# Side-chain preferences of a minibinder against a bacterial DUF4440 protein

A loop methionine marks the binding site on the target, a bacterial DUF4440 domain-containing protein. It belongs to a hydrophobic patch bordered by charged residues and a glycine-rich loop, which a 70-residue minibinder meets mainly through its second helix. All structures and effects on binding described here are computed predictions, not laboratory measurements.

Target sequence: MSKQQQDFKTFMKERQQVAAAYVSGDSGPLGRVVAQESPATFMSPGGGVVKGTKEVWSRYQQDAGRFEPGSTTELEVLDMAAGDTVAYWTGIQKAQARMKGEPEPVANKLRVTEVFRREGDSWKLVHRHADPLTEPKH

Starting binder sequence: QRRLTVKERAIAEMRRLFNKYAPLMTEEEKSSLNSFLFAMEFFDGPNIYAIFDRFMAYLASVLARAARDA

Co-folded model of the target and the binder:
């Protein structure tokens, strides 16, 4: 395992904590992870595309506003790799999401791929692709 | 008379069907159908029916499986 792969594996622990805050409506931790200099894209579970560093961040904040405290999430990493300046993970994000206007939490699963670029000493999120998982097991 | 958007009508119908047939669903089937409902809440794609149609197709397969199991 390369030094970059070990560093990215450690970073993914932070990414899981960032996801936990996000699904409870707190996009603050994610604000420290999103790209500041690099272009960003988001392919949302709703089927569209957001392009642009500021536009993607604004959309993450808007989406976080739909959640309520008490949600949970888990990132199940199926594969990950890191070079010197680019890293990715792909896997399943499971959630028990408390949504505004919903009396009960909603269980859901998304297929997720995220790409990161190095900015200084930090991995920064430049791309997220999420889509509903329809066949979790056979 | 207040008009619902196409998105709002689709979500309402999906929720109605989920609640109606929930007793026939396994937990995995509920999770899959809920994942489509979740995606529909954030709908921003070019084809307004894409997620709805996937939900309906999967629900049909659930009901067929449930009928075989009965």
């Amino acid at each position: 395992m390369s030094k970059q792969q070990q560093d990215f594996k450690t970073f993914m622990k932070e990414r899981q904590q960032v996801a936990a805050a996000y699904v409870s409506g707190d996009s603050g931790p994610l604000g420290r992870v999103v790209a500041q200099e690099s272009p960003a894209t988001f392919m949302s579970p709703g089927g569209g595309v957001v392009k642009g560093t500021k536009e993607v961040w604004s959309r993450y904040q808007q989406d976080a506003g739909r959640f309520e405290p008490g949600s949970t999430t888990e990132l199940e990493v199926l594969d990950m790799a890191a070079g010197d300046t680019v890293a990715y993970w792909t896997g399943i994000q499971k959630a028990q999401a408390r949504m505004k206007g919903e009396p009960e939490p909603v269980a859901n699963k998304l297929r997720v791929t995220e790409v990161f670029r190095r900015e200084g000493d930090s991995w920064k999120l430049v791309h997220r692709h999420a889509d509903p998982l329809t066949e979790p097991k056979h | 008379q207040r008009r619902l958007t196409v998105k709002e009508r689709a979500i309402a119908e999906m929720r109605r069907l989920f609640n109606k047939y929930a007793p026939l669903m396994t937990e995995e089937e509920k999770s899959s159908l809920n994942s489509f409902l979740f995606a529909m809440e954030f709908f921003d794609g070019p084809n307004i029916y894409a997620i709805f149609d996937r939900f309906m197709a999967y629900l049909a397969s659930v009901l067929a499986r449930a009928a075989r199991d009965a």

Each round makes one substitution in the baseline, the best binder design so far.

## 1. F42Y

Binder F42, at the end of helix 2, rests against target D63, R66 and M99, and its backbone hydrogen-bonds to R59. The prediction for F42Y is reduced binding, so the baseline stands. The variant cannot be placed reliably on the target, leaving no contacts to explain the cost of the added hydroxyl.

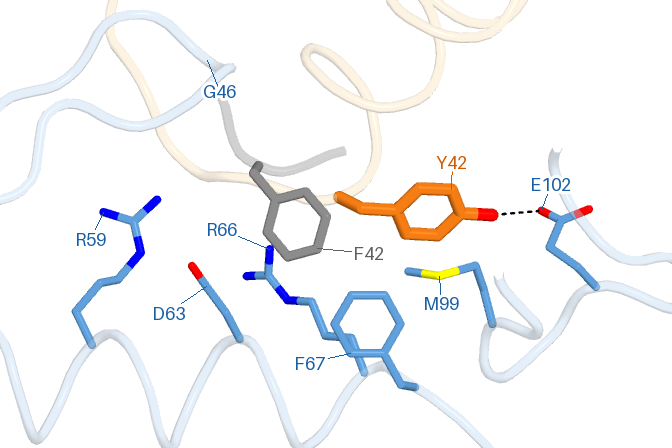
F42Y, with the old side chain in gray, the new one in orange and target residues, including D63, R66 and M99, in blue. Dashes in these pictures mark polar contacts in a single prediction; the discussion ignores those that don't recur across predictions.

## 2. E41H

Binder E41, in helix 2, hydrogen-bonds through its backbone to target R66 and lies near the similarly charged target E102. With E41H, the binder is expected to bind far better, and this variant becomes the baseline.

H41 keeps the backbone bond, packs against target M99 and E102, and hydrogen-bonds to E102. Binder R15 gains contacts with target G101 and P103, and binder F38 with target A97, while binder D44 and G45 lose contacts with the glycine-rich loop. Replacing a repelling carboxylate with a hydrogen-bonding ring probably lets the binder settle against the target's E102 loop.

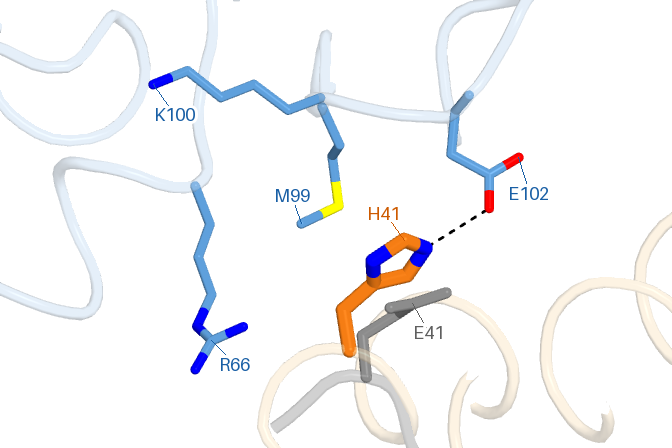
E41H with target R66, M99 and E102.

## 3. D44R

Binder D44, in the loop after helix 2, forms a salt bridge with target R59. D44R leaves predicted binding essentially unchanged and is not kept. R44 lies against target R59 despite their like charges and hydrogen-bonds to Q62, which may offset the lost bridge.

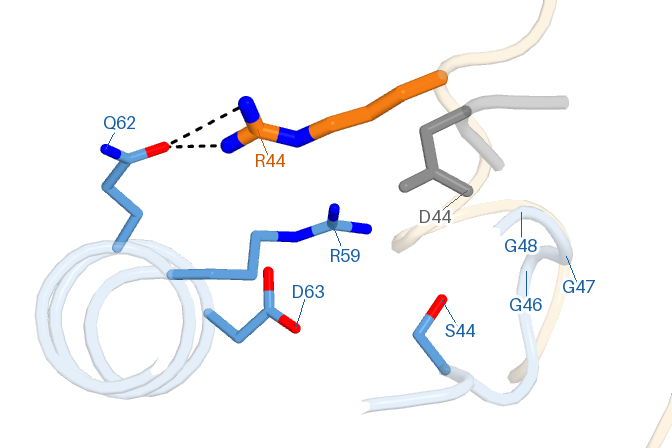
D44R with target R59, Q62 and D63.

## 4. D44E

D44E lengthens the same binder aspartate, the partner of target R59, while preserving its charge. The variant is modelled as neither stronger nor weaker than the baseline, which retains D44. E44 touches target R59, hydrogen-bonds to Q62 and forms a salt bridge with R66. This position seems able to exchange polar partners at little cost.

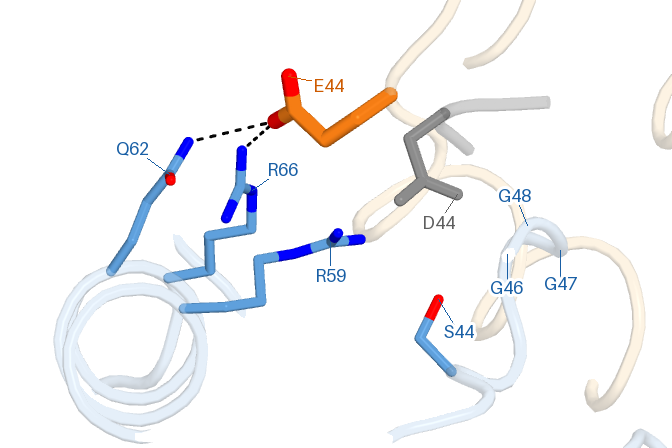
D44E with target R59, Q62 and R66.

## 5. L37R

Binder L37, in helix 2, only grazes target E102 and V106. For L37R the prediction is enhanced binding, and the substitution joins E41H in the baseline.

R37 forms a salt bridge with target E102 and lies against V106. Elsewhere, binder N34 engages target A107 and binder E29 pairs with target K137, while binder R54 loses its bridge to target D131. Arginine likely suits this spot because its aliphatic stem can cover the valine while its charged tip reaches the glutamate.

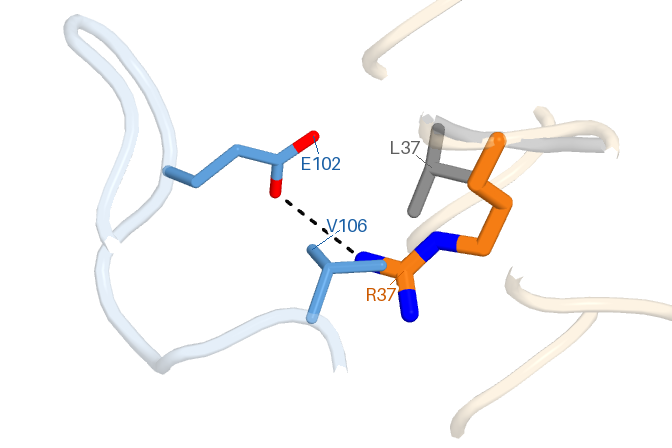
L37R with target E102 and V106.

## 6. F38L

Binder F38, in helix 2, sits in the patch formed by target F67, A97, M99, N108 and L110. If F38L is made, the binder is predicted to bind about equally well, so F38 stays. Leucine retains target M99, N108 and L110 but no longer reaches F67 or A97. A smaller hydrophobic side chain apparently covers enough of the patch.

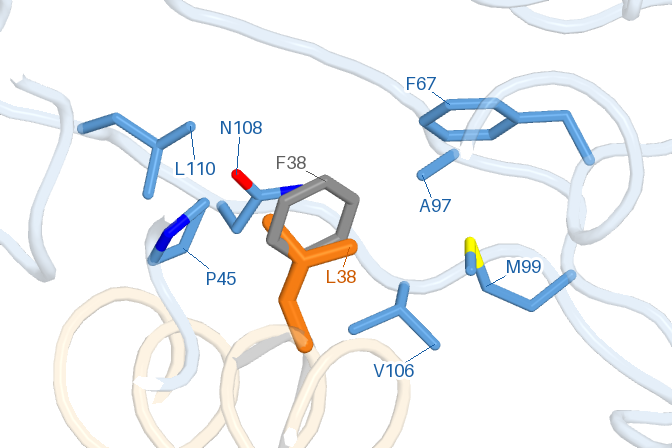
F38L with target F67, A97, M99, N108 and L110.

## 7. F42S

In the current baseline, the ring of binder F42 contacts target D63, R66, F67 and M99. F42S weakens computed binding and is set aside. Serine preserves the backbone hydrogen bond to target R59 but none of the packing. That loss probably outweighs the contacts binder D44 gains with target S44, G48 and R59.

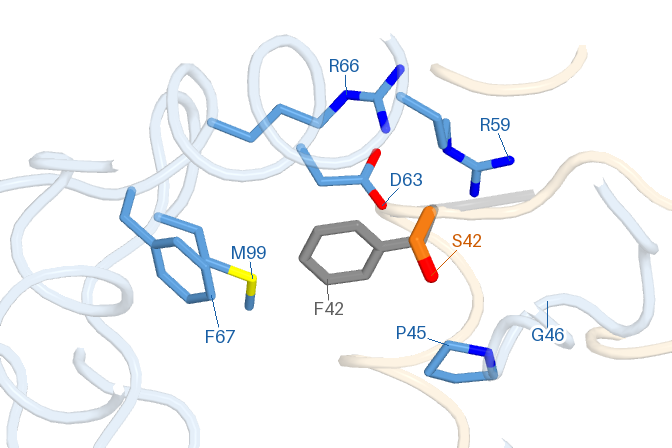
F42S with target R59, D63, R66, F67 and M99.

## 8. R15V

From helix 1, binder R15 forms a salt bridge with target E102, hydrogen-bonds to the G101 backbone and leans on P103. The R15V variant is predicted to be a far weaker binder than the baseline and is dropped. Valine makes only marginal contact with target E102, and is presumably too short and too apolar to hold this loop.

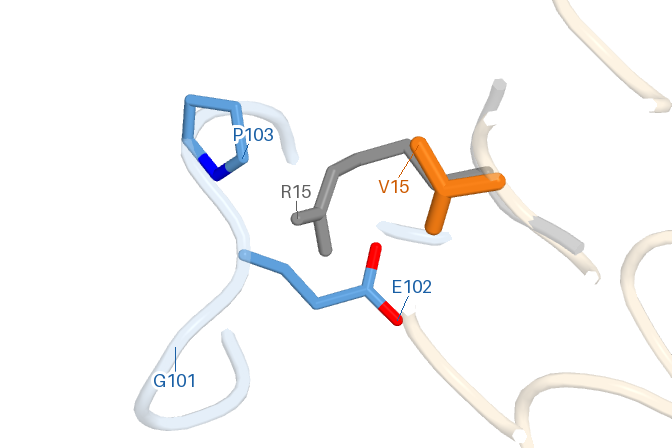
R15V with target G101, E102 and P103.

## 9. F42W

F42W enlarges the binder ring that lies against target D63, R66, F67 and M99. The predicted effect is reduced binding, and F42 remains. Tryptophan keeps those partners, adds target P45 and hydrogen-bonds to D63, so the contacts alone do not explain the result. Taken with tyrosine and serine, it suggests a preference for an apolar ring of phenylalanine's size.

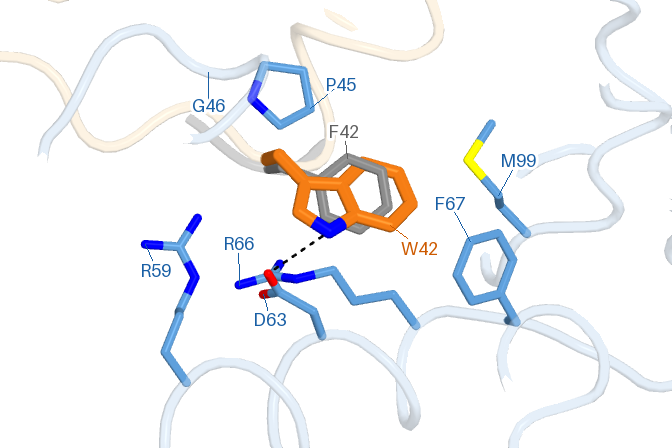
F42W with target P45, D63, R66, F67 and M99.

## 10. R15E

R15E reverses the charge of the binder arginine that engages target G101, E102 and P103. With this substitution the binder is expected to bind worse, so the baseline holds. E15 still touches target P103, but loses the bond to G101 and sets a negative charge beside E102. The retained proline contact may be why glutamate costs less than valine.

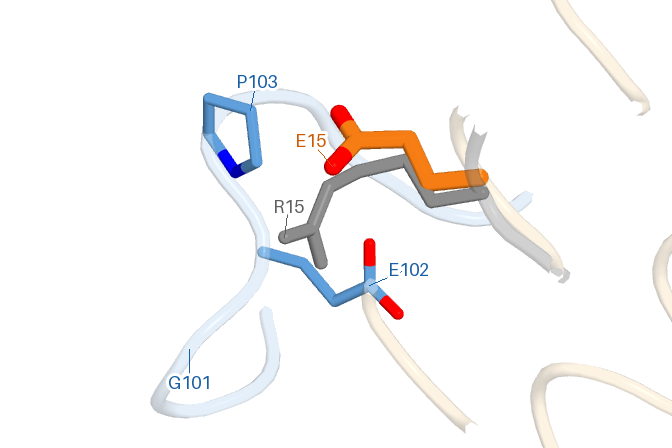
R15E with target G101, E102 and P103.

## 11. F43A

Binder F43, in the loop after helix 2, rests on target G46. F43A strengthens predicted binding and is carried forward with L37R and E41H.

Alanine still touches target G46. Binder N47 now meets target G47 and binder H41 gains a hydrogen bond to target R66, although the bridge from binder E29 to target K137 is lost. Removing the bulky ring may allow a closer fit to the glycine-rich loop, whose surface is mostly backbone.

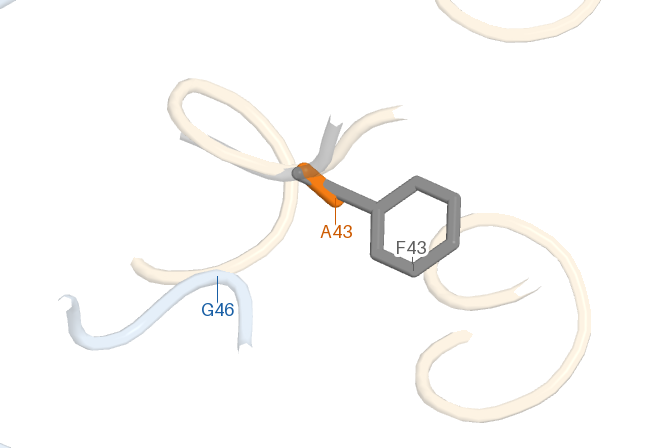
F43A with target G46.

## 12. S35T

Binder S35, in helix 2, hydrogen-bonds to the backbone of target K109 and L133 and touches P132. Built from the new baseline, S35T is modelled as neither stronger nor weaker and is not adopted. Threonine keeps target K109 and P132 and adds packing with N108, which perhaps compensates for the lost bond to L133.

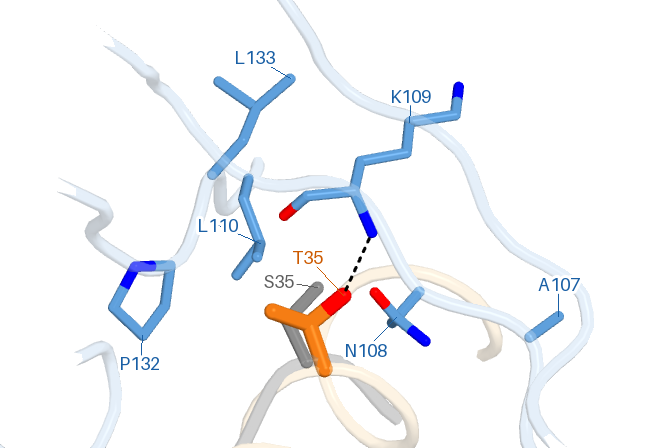
S35T with target N108, K109, P132 and L133.

## 13. E28D

Binder E28, early in helix 2, lies against target E135. The prediction for E28D is no appreciable effect on binding, and E28 stays. Aspartate maintains the contact, with its charge close to that of target E135. Neither acid complements this partner, which may explain their equivalence.

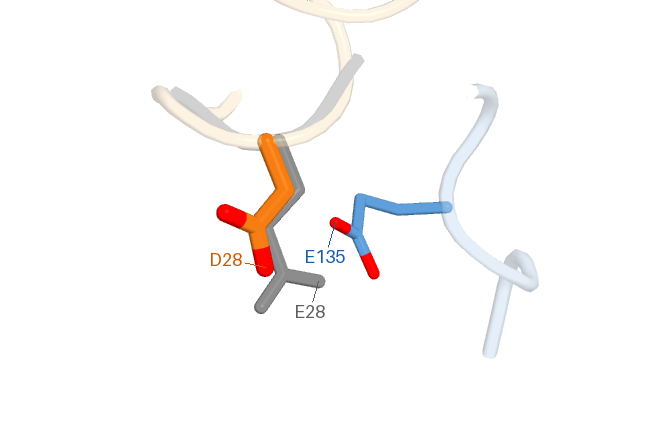
E28D with target E135.

## 14. K30R

Binder K30, in helix 2, has no persistent contact with the target. If K30R is made, the binder is expected to bind about as well as before, so the baseline is unchanged. Arginine likewise finds no stable partner, consistent with a position outside the interface.

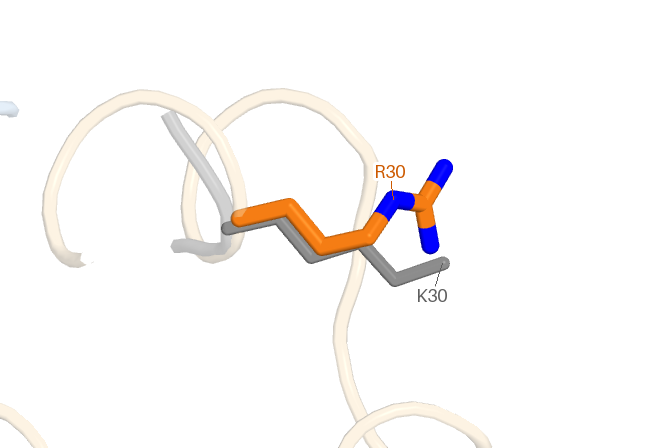
K30R, with no target residue near enough to be drawn.

## 15. R37P

Binder R37 pairs with target E102 and covers V106. R37P greatly weakens modelled binding and is discarded. Proline makes no lasting target contact. Binder R15 also loses target G101 and P103, and binder N34 loses its bond to target A107. Beyond removing the salt bridge, proline probably distorts helix 2, since it lacks the amide hydrogen needed for helical bonding.

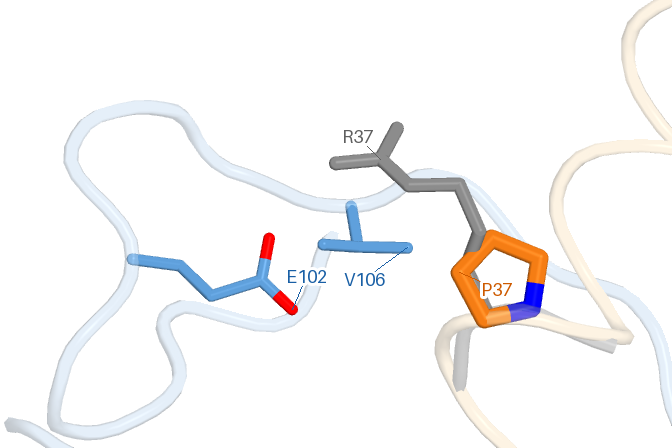
R37P with target E102 and V106.

## 16. A39M

Binder A39, in helix 2, sets its methyl group against target P45. The A39M variant is predicted to be much the weaker binder, and alanine is retained. Methionine touches both target P45 and P132, while binder F36 loses its contact with that second proline. The longer side chain may crowd a closely fitted part of the interface, though the contacts only partly account for so large an effect.

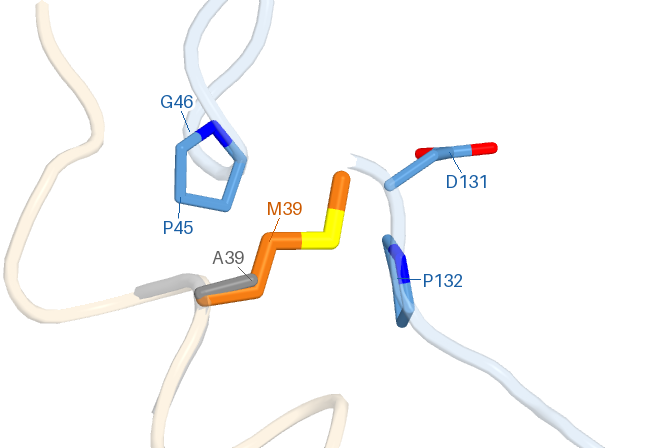
A39M with target P45 and P132.

## 17. I51S

Binder I51, in helix 3, contacts target G46. For I51S the prediction is little change in binding, and the baseline stands. Serine only brushes target G46. Binder D44 regains its salt bridge with target R59, while binder N34, S35 and H41 lose hydrogen bonds to the target. These shifts may roughly cancel.

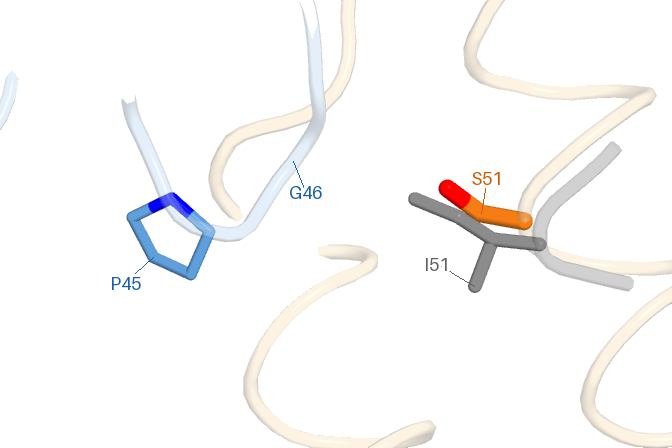
I51S with target P45 and G46.

## 18. I11A

Binder I11, in helix 1, makes glancing contact with target R66 and E102. With I11A, the binder is computed to bind about equally well, and I11 is kept. Alanine retains only a faint contact with target E102, suggesting that the larger side chain adds little to the interface.

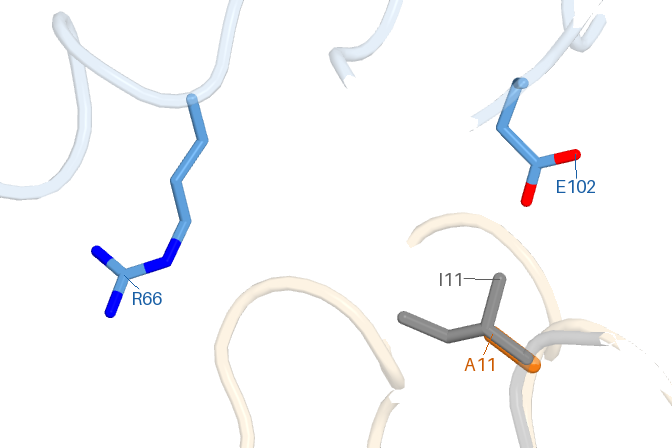
I11A with target R66 and E102.

## 19. S61A

Binder S61, in helix 3, sits against target K137. S61A leaves predicted binding about the same and is not carried forward. Alanine preserves the contact, so the hydroxyl appears dispensable. Target K137 also pairs with binder E29 and approaches the like-charged binder R65, effects that may offset each other.

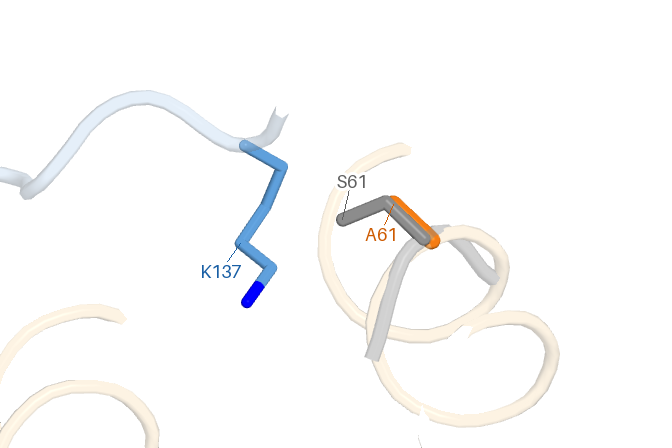
S61A with target K137.

## What the target wants from a binder

The best design of the series is L37R/E41H/F43A. It is predicted to bind far better than the start, and its interface is modelled with confidence.

Final binder sequence: QRRLTVKERAIAEMRRLFNKYAPLMTEEEKSSLNSFRFAMHFADGPNIYAIFDRFMAYLASVLARAARDA

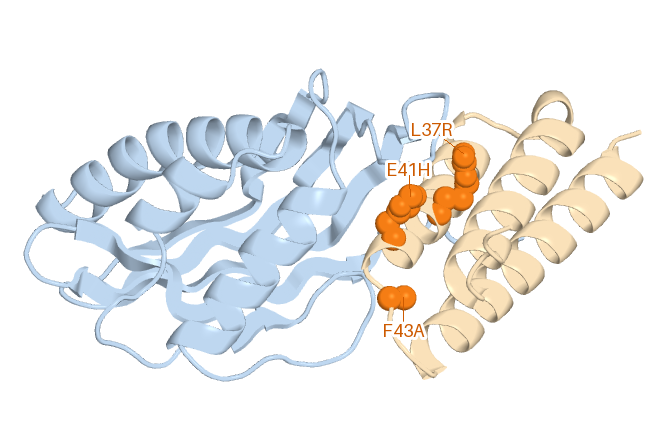
The final complex, with the target in pale blue, the binder in pale orange and the L37R/E41H/F43A side chains as orange spheres.

The predictions favor a binder that surrounds target E102 with positive charges and hydrogen-bonding groups. Arginines at binder positions 15 and 37 supply salt bridges while packing against target P103 and V106, respectively, and histidine at binder position 41 engages both target E102 and M99. Acids at binder positions 15 and 41 are disfavored, as is a short apolar residue at 15.

Around target M99, the predictions favor hydrophobic side chains at binder positions 38 and 42. Position 38 accepts phenylalanine or leucine, whereas 42 prefers phenylalanine to tyrosine, tryptophan and serine. At binder position 35, either serine or threonine can hydrogen-bond to the target backbone.

Facing target P45 and G46, small residues are preferred: alanine ranks above methionine at binder position 39 and above phenylalanine at 43. Binder positions 11, 28, 30, 44, 51 and 61 tolerate the substitutions tried. Most of the modelled interface lies along helix 2, and the predictions favor keeping proline out of its contact region.